Researcher: The target is a DUF1428 domain-containing protein from Rhodobacterales, with the sequence: MDFIDCMLAPVDATRLDAYKDFAAKVDAAFIKHGALEVVDCLAEDVPDGEVTSLPKAVALKEGEVVGFAWIRWPSREVRDAAYEKVFSEDPSLNEFPFDGKRMIFGGFTPIVDLMAN

The starting minibinder is: MTLEELKERVKELAREHGVENPLYLEMLERMEGSIIRNSPPDSPEYKEAERKYKRALRSLIRAYEKASQ

A model of the two together, with the target as the first chain:
């Protein structure tokens, strides 16, 4: 059963190149260690919201944009092993260009999984 | 080593490499650490989370020690 990770982070708008460089490295490492697909994004059209929103979820500050990523894994087991390998194979990936305390993430089981032909 | 001793060793090694709050340690604390905080110590969930957390920390310690050579 495929397994999906989702991550949101606040990214300093003056540090977008650093964020892109970090994302390219860690996402390539996830693919190397068994991820089927990784998509990493920066906000372009994200509502501010009133009760809640993606900006509110990460306590977005002035001068920041929301980063969003998701990863498709072939199983929970492959995903769990990959995280250990990625950060241990290259421990420099433990330094990252955003506030880890405001990063949010989680793993999900697909309940609808459709692909256009 | 205890879970706390392993965490402190990781923090020490990371700081020597200029990393104050290692990303993977933060993730582990919010995943396996949360299970440990919210499960009875004699439960299967606690034991499995502790085993996974310790294994991950030992792997990270070995990686930092290798990088210091």
């Amino acid at each position: 059963m495929d397994f999906i990770d989702c991550m949101l982070a606040p990214v300093d708008a003056t540090r977008l190149d650093a964020y892109k460089d970090f994302a390219a490295k860690v996402d390539a490492a996830f693919i190397k260690h068994g991820a089927l697909e990784v998509v990493d994004c920066l906000a372009e059209d994200v509502p501010d919201g009133e009760v809640t929103s993606l900006p509110k979820a990460v306590a977005l500050k002035e001068g920041e944009v929301v980063g969003f990523a998701w990863i498709r894994w072939p199983s929970r087991e492959v995903r769990d092993a990959a995280y250990e390998k990625v950060f241990s194979e290259d421990p420099s990936l433990n330094e990252f260009p955003f506030d880890g305390k405001r990063m949010i993430f989680g793993g999900f089981t697909p309940i609808v999984d459709l692909m256009a032909n | 080593m205890t879970l706390e001793e392993l965490k402190e060793r990781v923090k020490e090694l990371a700081r020597e490499h200029g990393v104050e709050n290692p990303l993977y340690l933060e993730m582990l604390e919010r995943m396996e650490g949360s299970i440990i905080r919210n499960s009875p110590p004699d439960s299967p969930e606690y034991k499995e989370a502790e085993r996974k957390y310790k294994r991950a920390l030992r792997s990270l310690i070995r990686a930092y020690e290798k990088a210091s050579q």

Modeller: All the structures and effects discussed here come from computation, and none from experiment.

Researcher: What does Tyr64Arg do to the starting binder?

Modeller: Predicted binding is greatly reduced. Tyr64, in the binder's third helix, rests against target Pro91, whereas the arginine candidate has no reliably modelled placement on the target. Aromatic rings pair well with proline, and a flexible, charged chain is probably a poor replacement. The starting design remains the current lead.

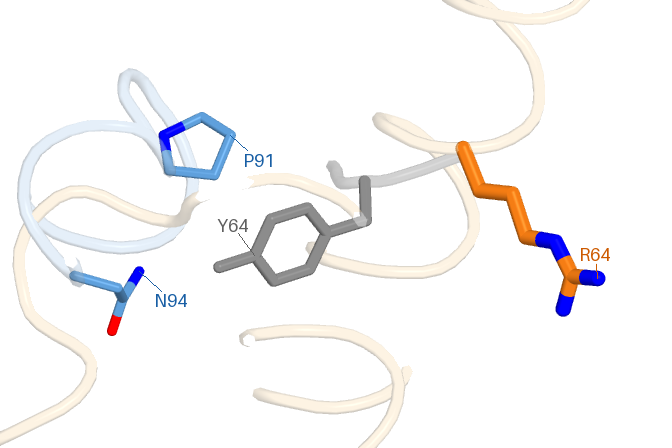
Tyr64Arg, laid onto the earlier design's pose near target Pro91 and Asn94, with the old side chain gray, the new one orange and target residues blue. Here and below, any dashes link polar atoms that lie close in one sampled model; the description keeps to bonds found in a majority of the models.

Researcher: What about Leu60Lys, in the same helix?

Modeller: It is predicted to destabilize the complex severely. Leu60 only grazes target Phe87, Ser88 and Asn94, yet with lysine the binder's position becomes uncertain. The leucine may help hold the binder's helices in shape, and a charge near the Phe87 ring could be costly to bury.

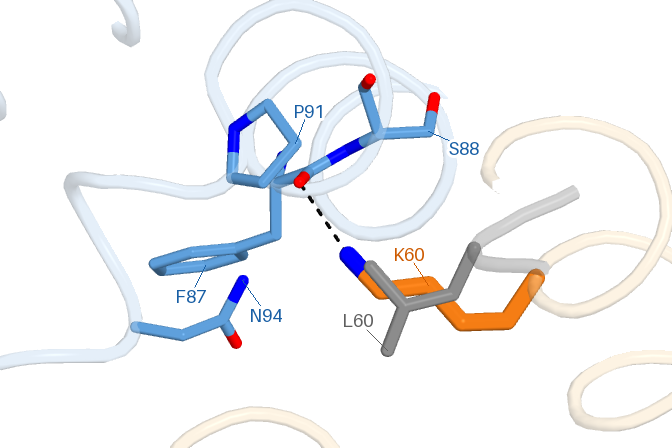
Leu60Lys with target Phe87, Ser88, Pro91 and Asn94.

Researcher: How does Arg55Pro fare?

Modeller: Predicted binding is essentially unchanged. Arg55, also in the third helix, lies against target Glu84, which proline hardly reaches. Binder Tyr24 also loses its hydrogen bond to the Glu84 backbone. Neither interaction seems essential, although proline often disturbs a helix. The current lead keeps its arginine.

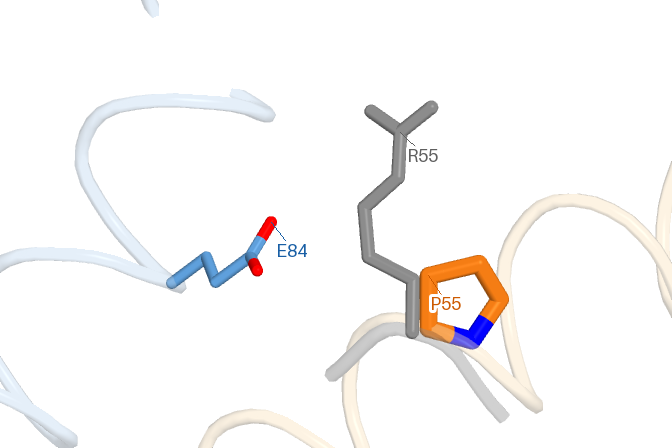
Arg55Pro beside target Glu84.

Researcher: And Ala56Asp, one residue along?

Modeller: This substitution is predicted to stabilize the complex. Alanine makes only a faint contact with target Glu84, while aspartate sits against it. Binder Leu60 now settles onto target Phe87, and binder Lys52 trades its salt bridge with target Asp80 for simple contact. The Tyr24 hydrogen bond to the Glu84 backbone is lost.

An acid beside another acid is not an obvious gain, so the benefit may come from a closer fit of the helix as a whole. This candidate becomes the current lead.

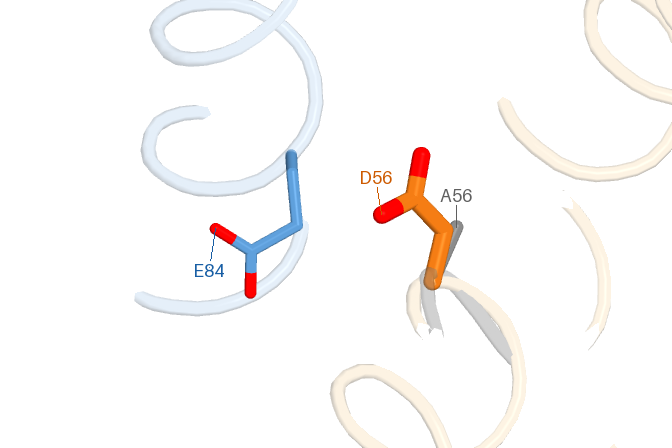
Ala56Asp beside target Glu84.

Researcher: What happens with Met31Asn?

Modeller: Predicted binding is sharply reduced. Met31, in the binder's second helix, leans on Phe105 in a target strand. With asparagine, no dependable arrangement of the complex emerges. A short, polar amide presumably cannot cover the aromatic ring as the long, nonpolar methionine does, so Met31 stays.

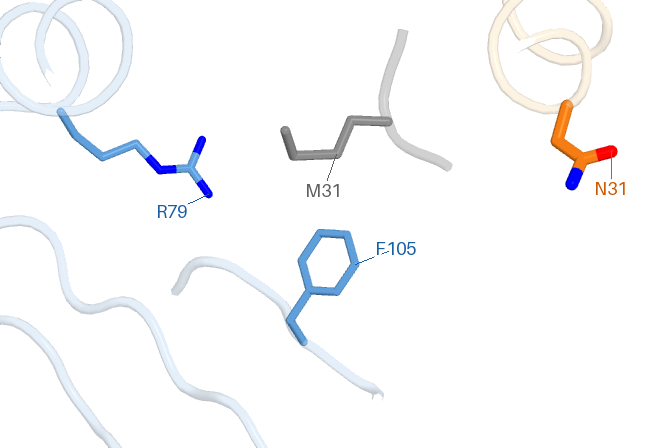
Met31Asn, laid onto the earlier design's pose, with target Arg79 and Phe105.

Researcher: And its neighbour, with Arg30Asp?

Modeller: That is predicted to destabilize the complex greatly. Arg30 hydrogen-bonds to the backbone of target Gly100 and Met103 and lies against Phe105. The aspartate candidate finds no convincing binding position. Arginine can reach backbone carbonyls and donate hydrogen bonds to them, while a short carboxylate cannot, which likely accounts for the loss.

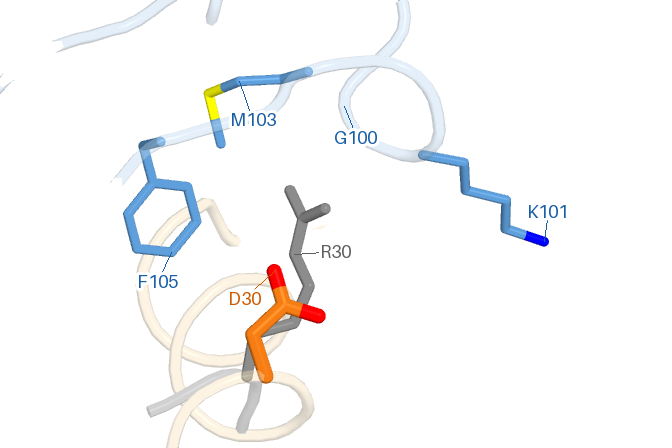
Arg30Asp, laid onto the earlier design's pose, with target Gly100, Lys101, Met103 and Phe105.

Researcher: What is the effect of Leu25Phe?

Modeller: Predicted binding is reduced. Leu25, in the second helix, just brushes target Asn94, and phenylalanine makes no consistent contact with the target. Binder Arg30 comes off target Phe105 and gains a hydrogen bond to the Lys101 backbone, while binder Met27 picks up target Phe87. The larger ring may act indirectly by shifting its neighbours. Leucine is retained.

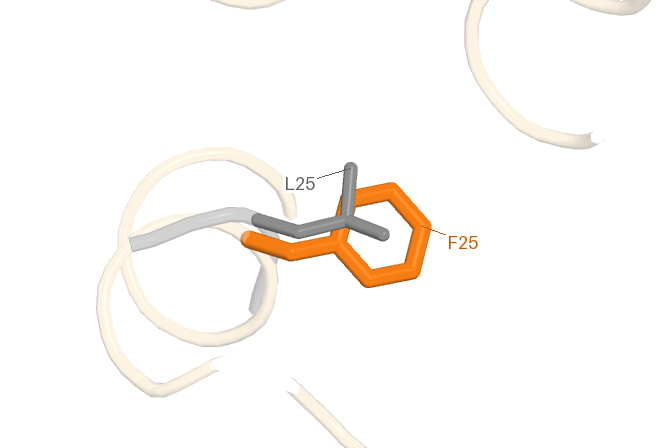
Leu25Phe, with no target residue close enough to be drawn.

Researcher: How about Leu23Gln?

Modeller: The substitution is predicted to destabilize the complex. Leu23, early in the second helix, nestles among target Phe22, Phe87, Asn94, Phe96 and Met103, and its backbone hydrogen-bonds to that of Asn94. Glutamine keeps that bond and the contacts with Asn94 and Phe96, but loses the rest.

Binder Met27 gains target Met103, but binder Leu60 and Ala63 lose target Phe87 and Pro91, respectively. A polar amide seems ill suited to such a hydrophobic pocket, and Leu23 stays.

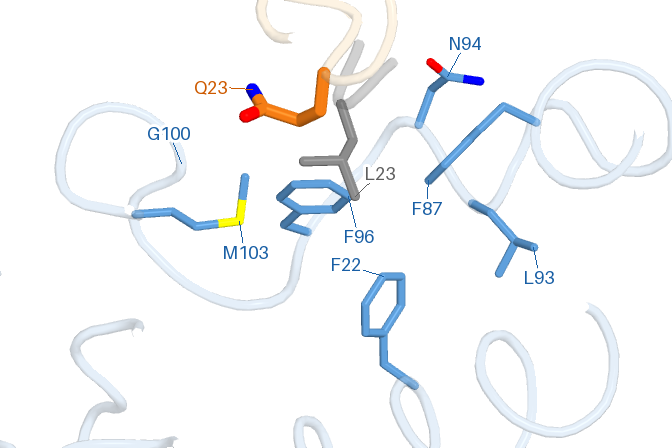
Leu23Gln among target Phe22, Phe87, Asn94, Phe96 and Met103.

Researcher: What does Pro22Gly do, in the loop just before that helix?

Modeller: It reduces predicted binding. Proline sits against target Asn94, whereas glycine only skims Asn94 and Phe96. Binder Lys52 also loses target Asp80, and binder Leu60 loses target Phe87. The proline ring probably supplies both a contact surface and a rigid entry into the helix, so it is kept.

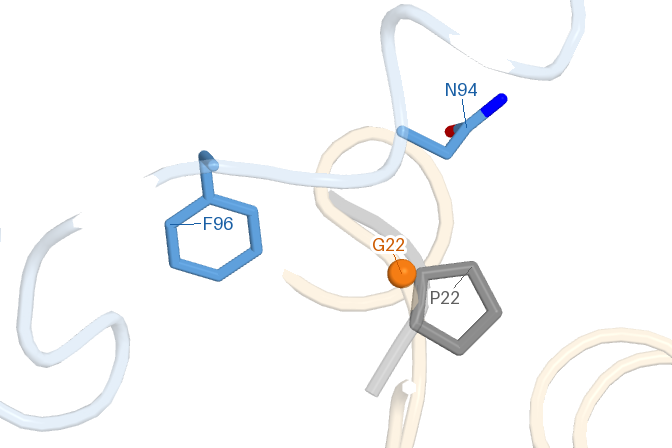
Pro22Gly near target Asn94 and Phe96.

Researcher: And Ala67Ile, near the end of the binder's third helix?

Modeller: Predicted binding stays about the same. Isoleucine turns alanine's marginal contact with target Pro91 into a fuller one, and binder Met27 gains target Phe87. Extra nonpolar contact at this edge apparently adds little, and the substitution is not carried forward.

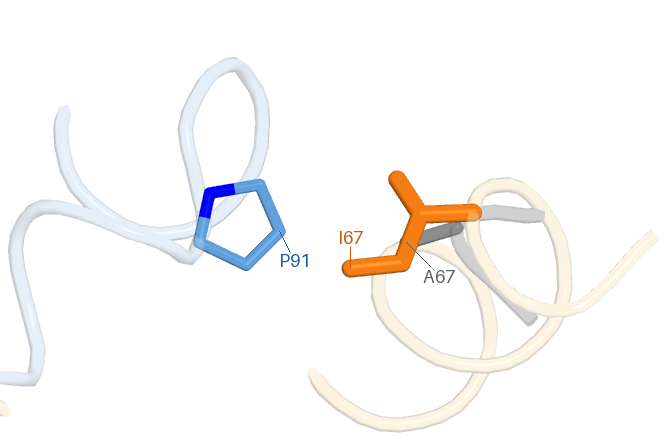
Ala67Ile beside target Pro91.

Researcher: Back in the second helix, what comes of Glu26Ser?

Modeller: Predicted binding is drastically reduced. In the current lead, Glu26 has only slight contact with target Gly100 and Lys101, but the serine candidate cannot be placed on the target with any certainty. Such light contacts do not explain so large a loss. Serine's short reach and weaker preference for helices may contribute.

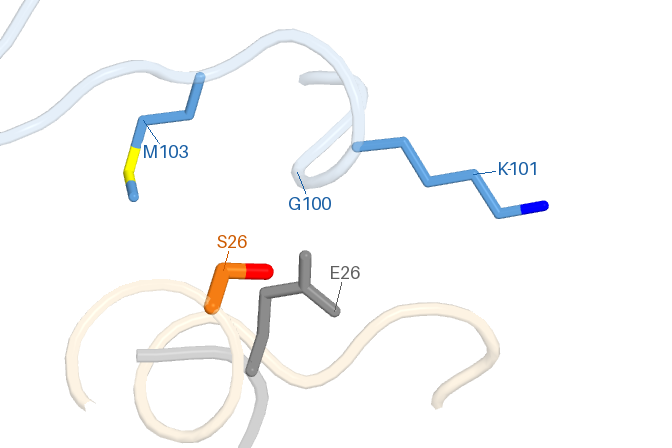
Glu26Ser near target Gly100, Lys101 and Met103.

Researcher: What about Met27Arg?

Modeller: A severe destabilization of the complex is predicted. Met27 lies against target Tyr83 and Phe105, and with arginine the modelled complex has no trustworthy geometry. Arginine has the length, but it would bring a charge into an aromatic patch that seems better served by methionine. The current lead is unaltered.

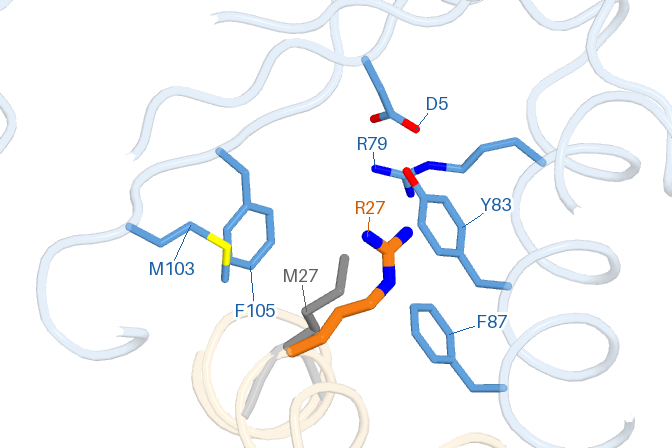
Met27Arg, laid onto the earlier design's pose, with target Arg79, Tyr83, Phe87, Met103 and Phe105.

Researcher: How does the binder respond to Leu23Trp?

Modeller: Predicted binding is reduced. Tryptophan keeps the backbone hydrogen bond with target Asn94 and most of leucine's contacts, but exchanges target Phe22 for Phe105. Binder Leu60 and Ala63 again lose target Phe87 and Pro91. Binder Asp56 comes close to the like charge of target Glu84, while binder Arg30 gains a hydrogen bond to the target's Lys101 backbone.

Taken with the glutamine result, this suggests that the pocket selects for size and shape as well as nonpolar character. Leucine remains.

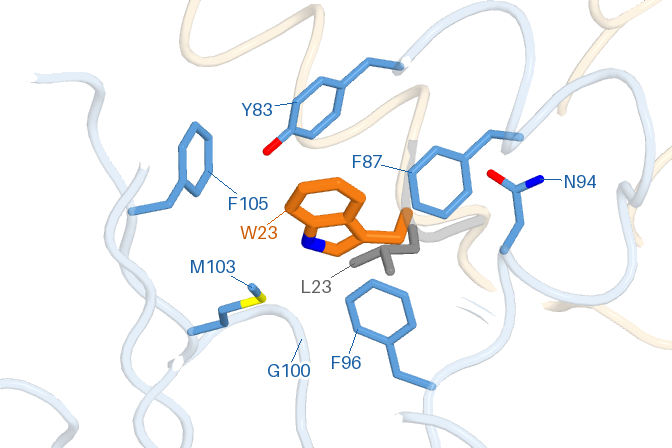
Leu23Trp among target Tyr83, Phe87, Asn94, Phe96, Met103 and Phe105.

Researcher: What does Asp56Arg do?

Modeller: It is predicted to destabilize the complex. Arginine contacts target Glu84, as aspartate does. Binder Arg55 gains a salt bridge to Glu84, and binder Met27 gains target Phe87. However, the contacts of Lys52 with target Asp80 and of Leu60 with target Phe87, both of which arrive with Asp56, disappear. The seating of the helix may matter more here than matching charges, and Asp56 is kept.

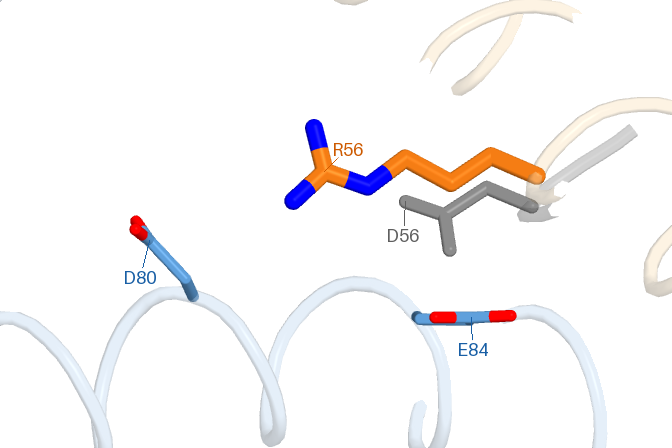
Asp56Arg with target Asp80 and Glu84.

Researcher: And Glu26Leu?

Modeller: Predicted binding is improved. Where glutamate only grazes target Gly100 and Lys101, leucine rests against Gly100, and binder Met27 gains contact with target Phe87. Glycine leaves the target's backbone exposed, and leucine can plausibly cover it. Leucine also favors helices, as glutamate does and serine does not, so a negative charge seems unnecessary here. This candidate, with Leu26 and Asp56, becomes the current lead.

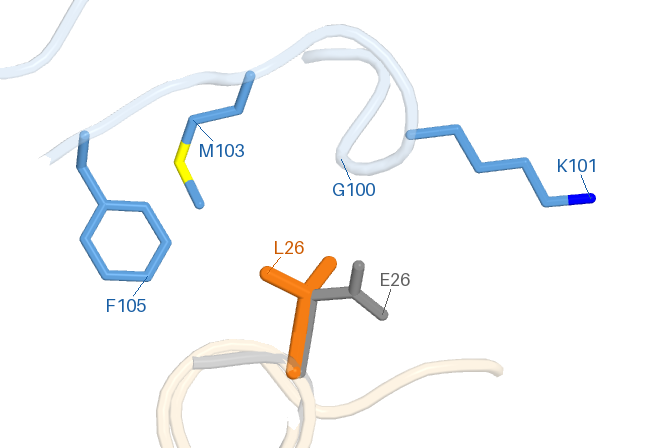
Glu26Leu near target Gly100, Lys101, Met103 and Phe105.

Researcher: What follows from Arg30Gly?

Modeller: Predicted binding is greatly reduced. Glycine holds no lasting contact with the target, so arginine's hydrogen bonds to the Gly100 and Met103 backbone and its contact with Phe105 all vanish. Binder Val19 also loses target Glu95.

Binder Leu23 gains a backbone hydrogen bond to target Asn94, and binder Lys52 recovers its salt bridge with target Asp80, but these do not compensate. As with aspartate, the likely problem is losing a long hydrogen-bond donor. Arg30 stays.

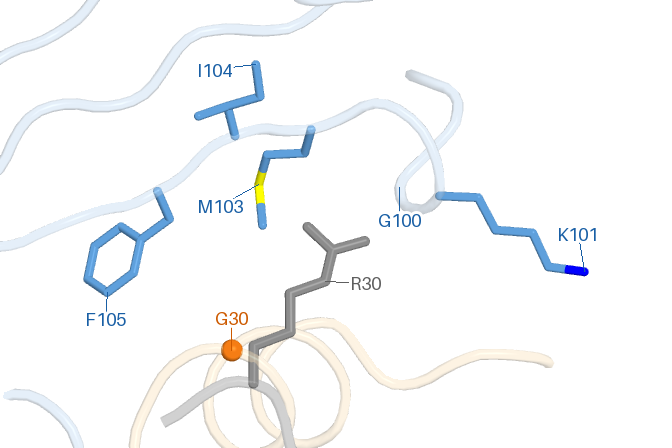
Arg30Gly with target Gly100, Lys101, Met103, Ile104 and Phe105.

Researcher: What about Leu60Trp?

Modeller: This is predicted to destabilize the complex strongly. Leu60 sits against target Phe87, while tryptophan meets Ser88 and Asn94 instead. Binder Val19 loses target Glu95 and binder Ala63 loses target Pro91, although binder Leu23 gains a backbone hydrogen bond to Asn94. Given the lysine result too, this position seems to need a nonpolar side chain of moderate size. The current lead keeps Leu60.

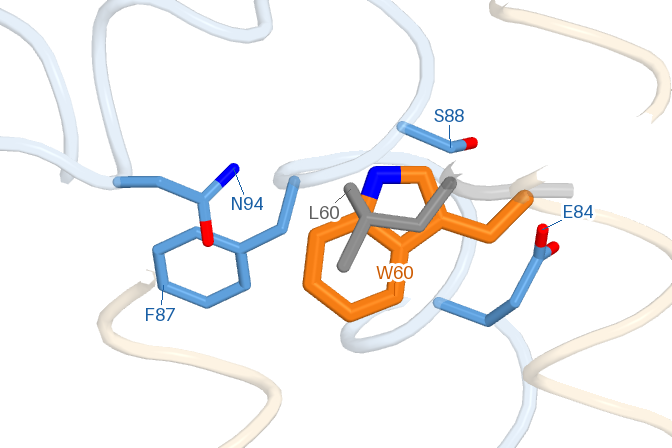
Leu60Trp with target Glu84, Phe87, Ser88 and Asn94.

Researcher: Which design is best overall?

Modeller: The one combining Ala56Asp and Glu26Leu. Its predicted binding is greatly improved over the start, and its interface is modelled with confidence. Its sequence is: MTLEELKERVKELAREHGVENPLYLLMLERMEGSIIRNSPPDSPEYKEAERKYKRDLRSLIRAYEKASQ

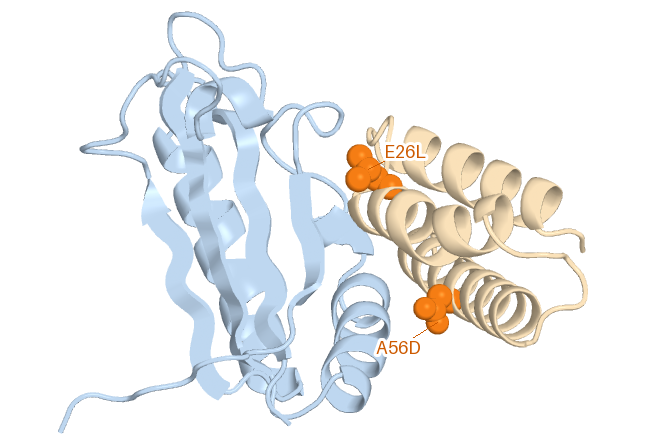
The whole final complex, with the target pale blue, the binder pale orange and the substituted side chains Leu26 and Asp56 as orange spheres.

Researcher: What does this target want from a binder?

Modeller: The predictions favor well-fitted nonpolar side chains over its aromatic surface. That means leucine at binder position 23 for the pocket formed by target Phe22, Phe87, Phe96 and Met103, methionines at 27 and 31 against target Phe105, and leucine at 60 against target Phe87. Binder Tyr24 also meets target Tyr83 and Phe87, though no substitution tests it.

Around that core, they favor a long hydrogen-bond donor, Arg30, reaching the backbone of target Gly100 and Met103. They also favor binder Leu26 over target Gly100, Pro22 against target Asn94, Tyr64 against target Pro91, and Asp56 beside target Glu84 despite the like charges. Binder positions 55 and 67 appear more tolerant.

The predictions argue against polar or charged replacements at binder positions 23, 27, 31 and 60, arginine at 56 or 64, bulky rings at 23, 25 and 60, and very small side chains at 22, 26 and 30. An added salt bridge or a larger side chain is no assurance of better predicted binding, especially when neighbouring contacts are lost along the way.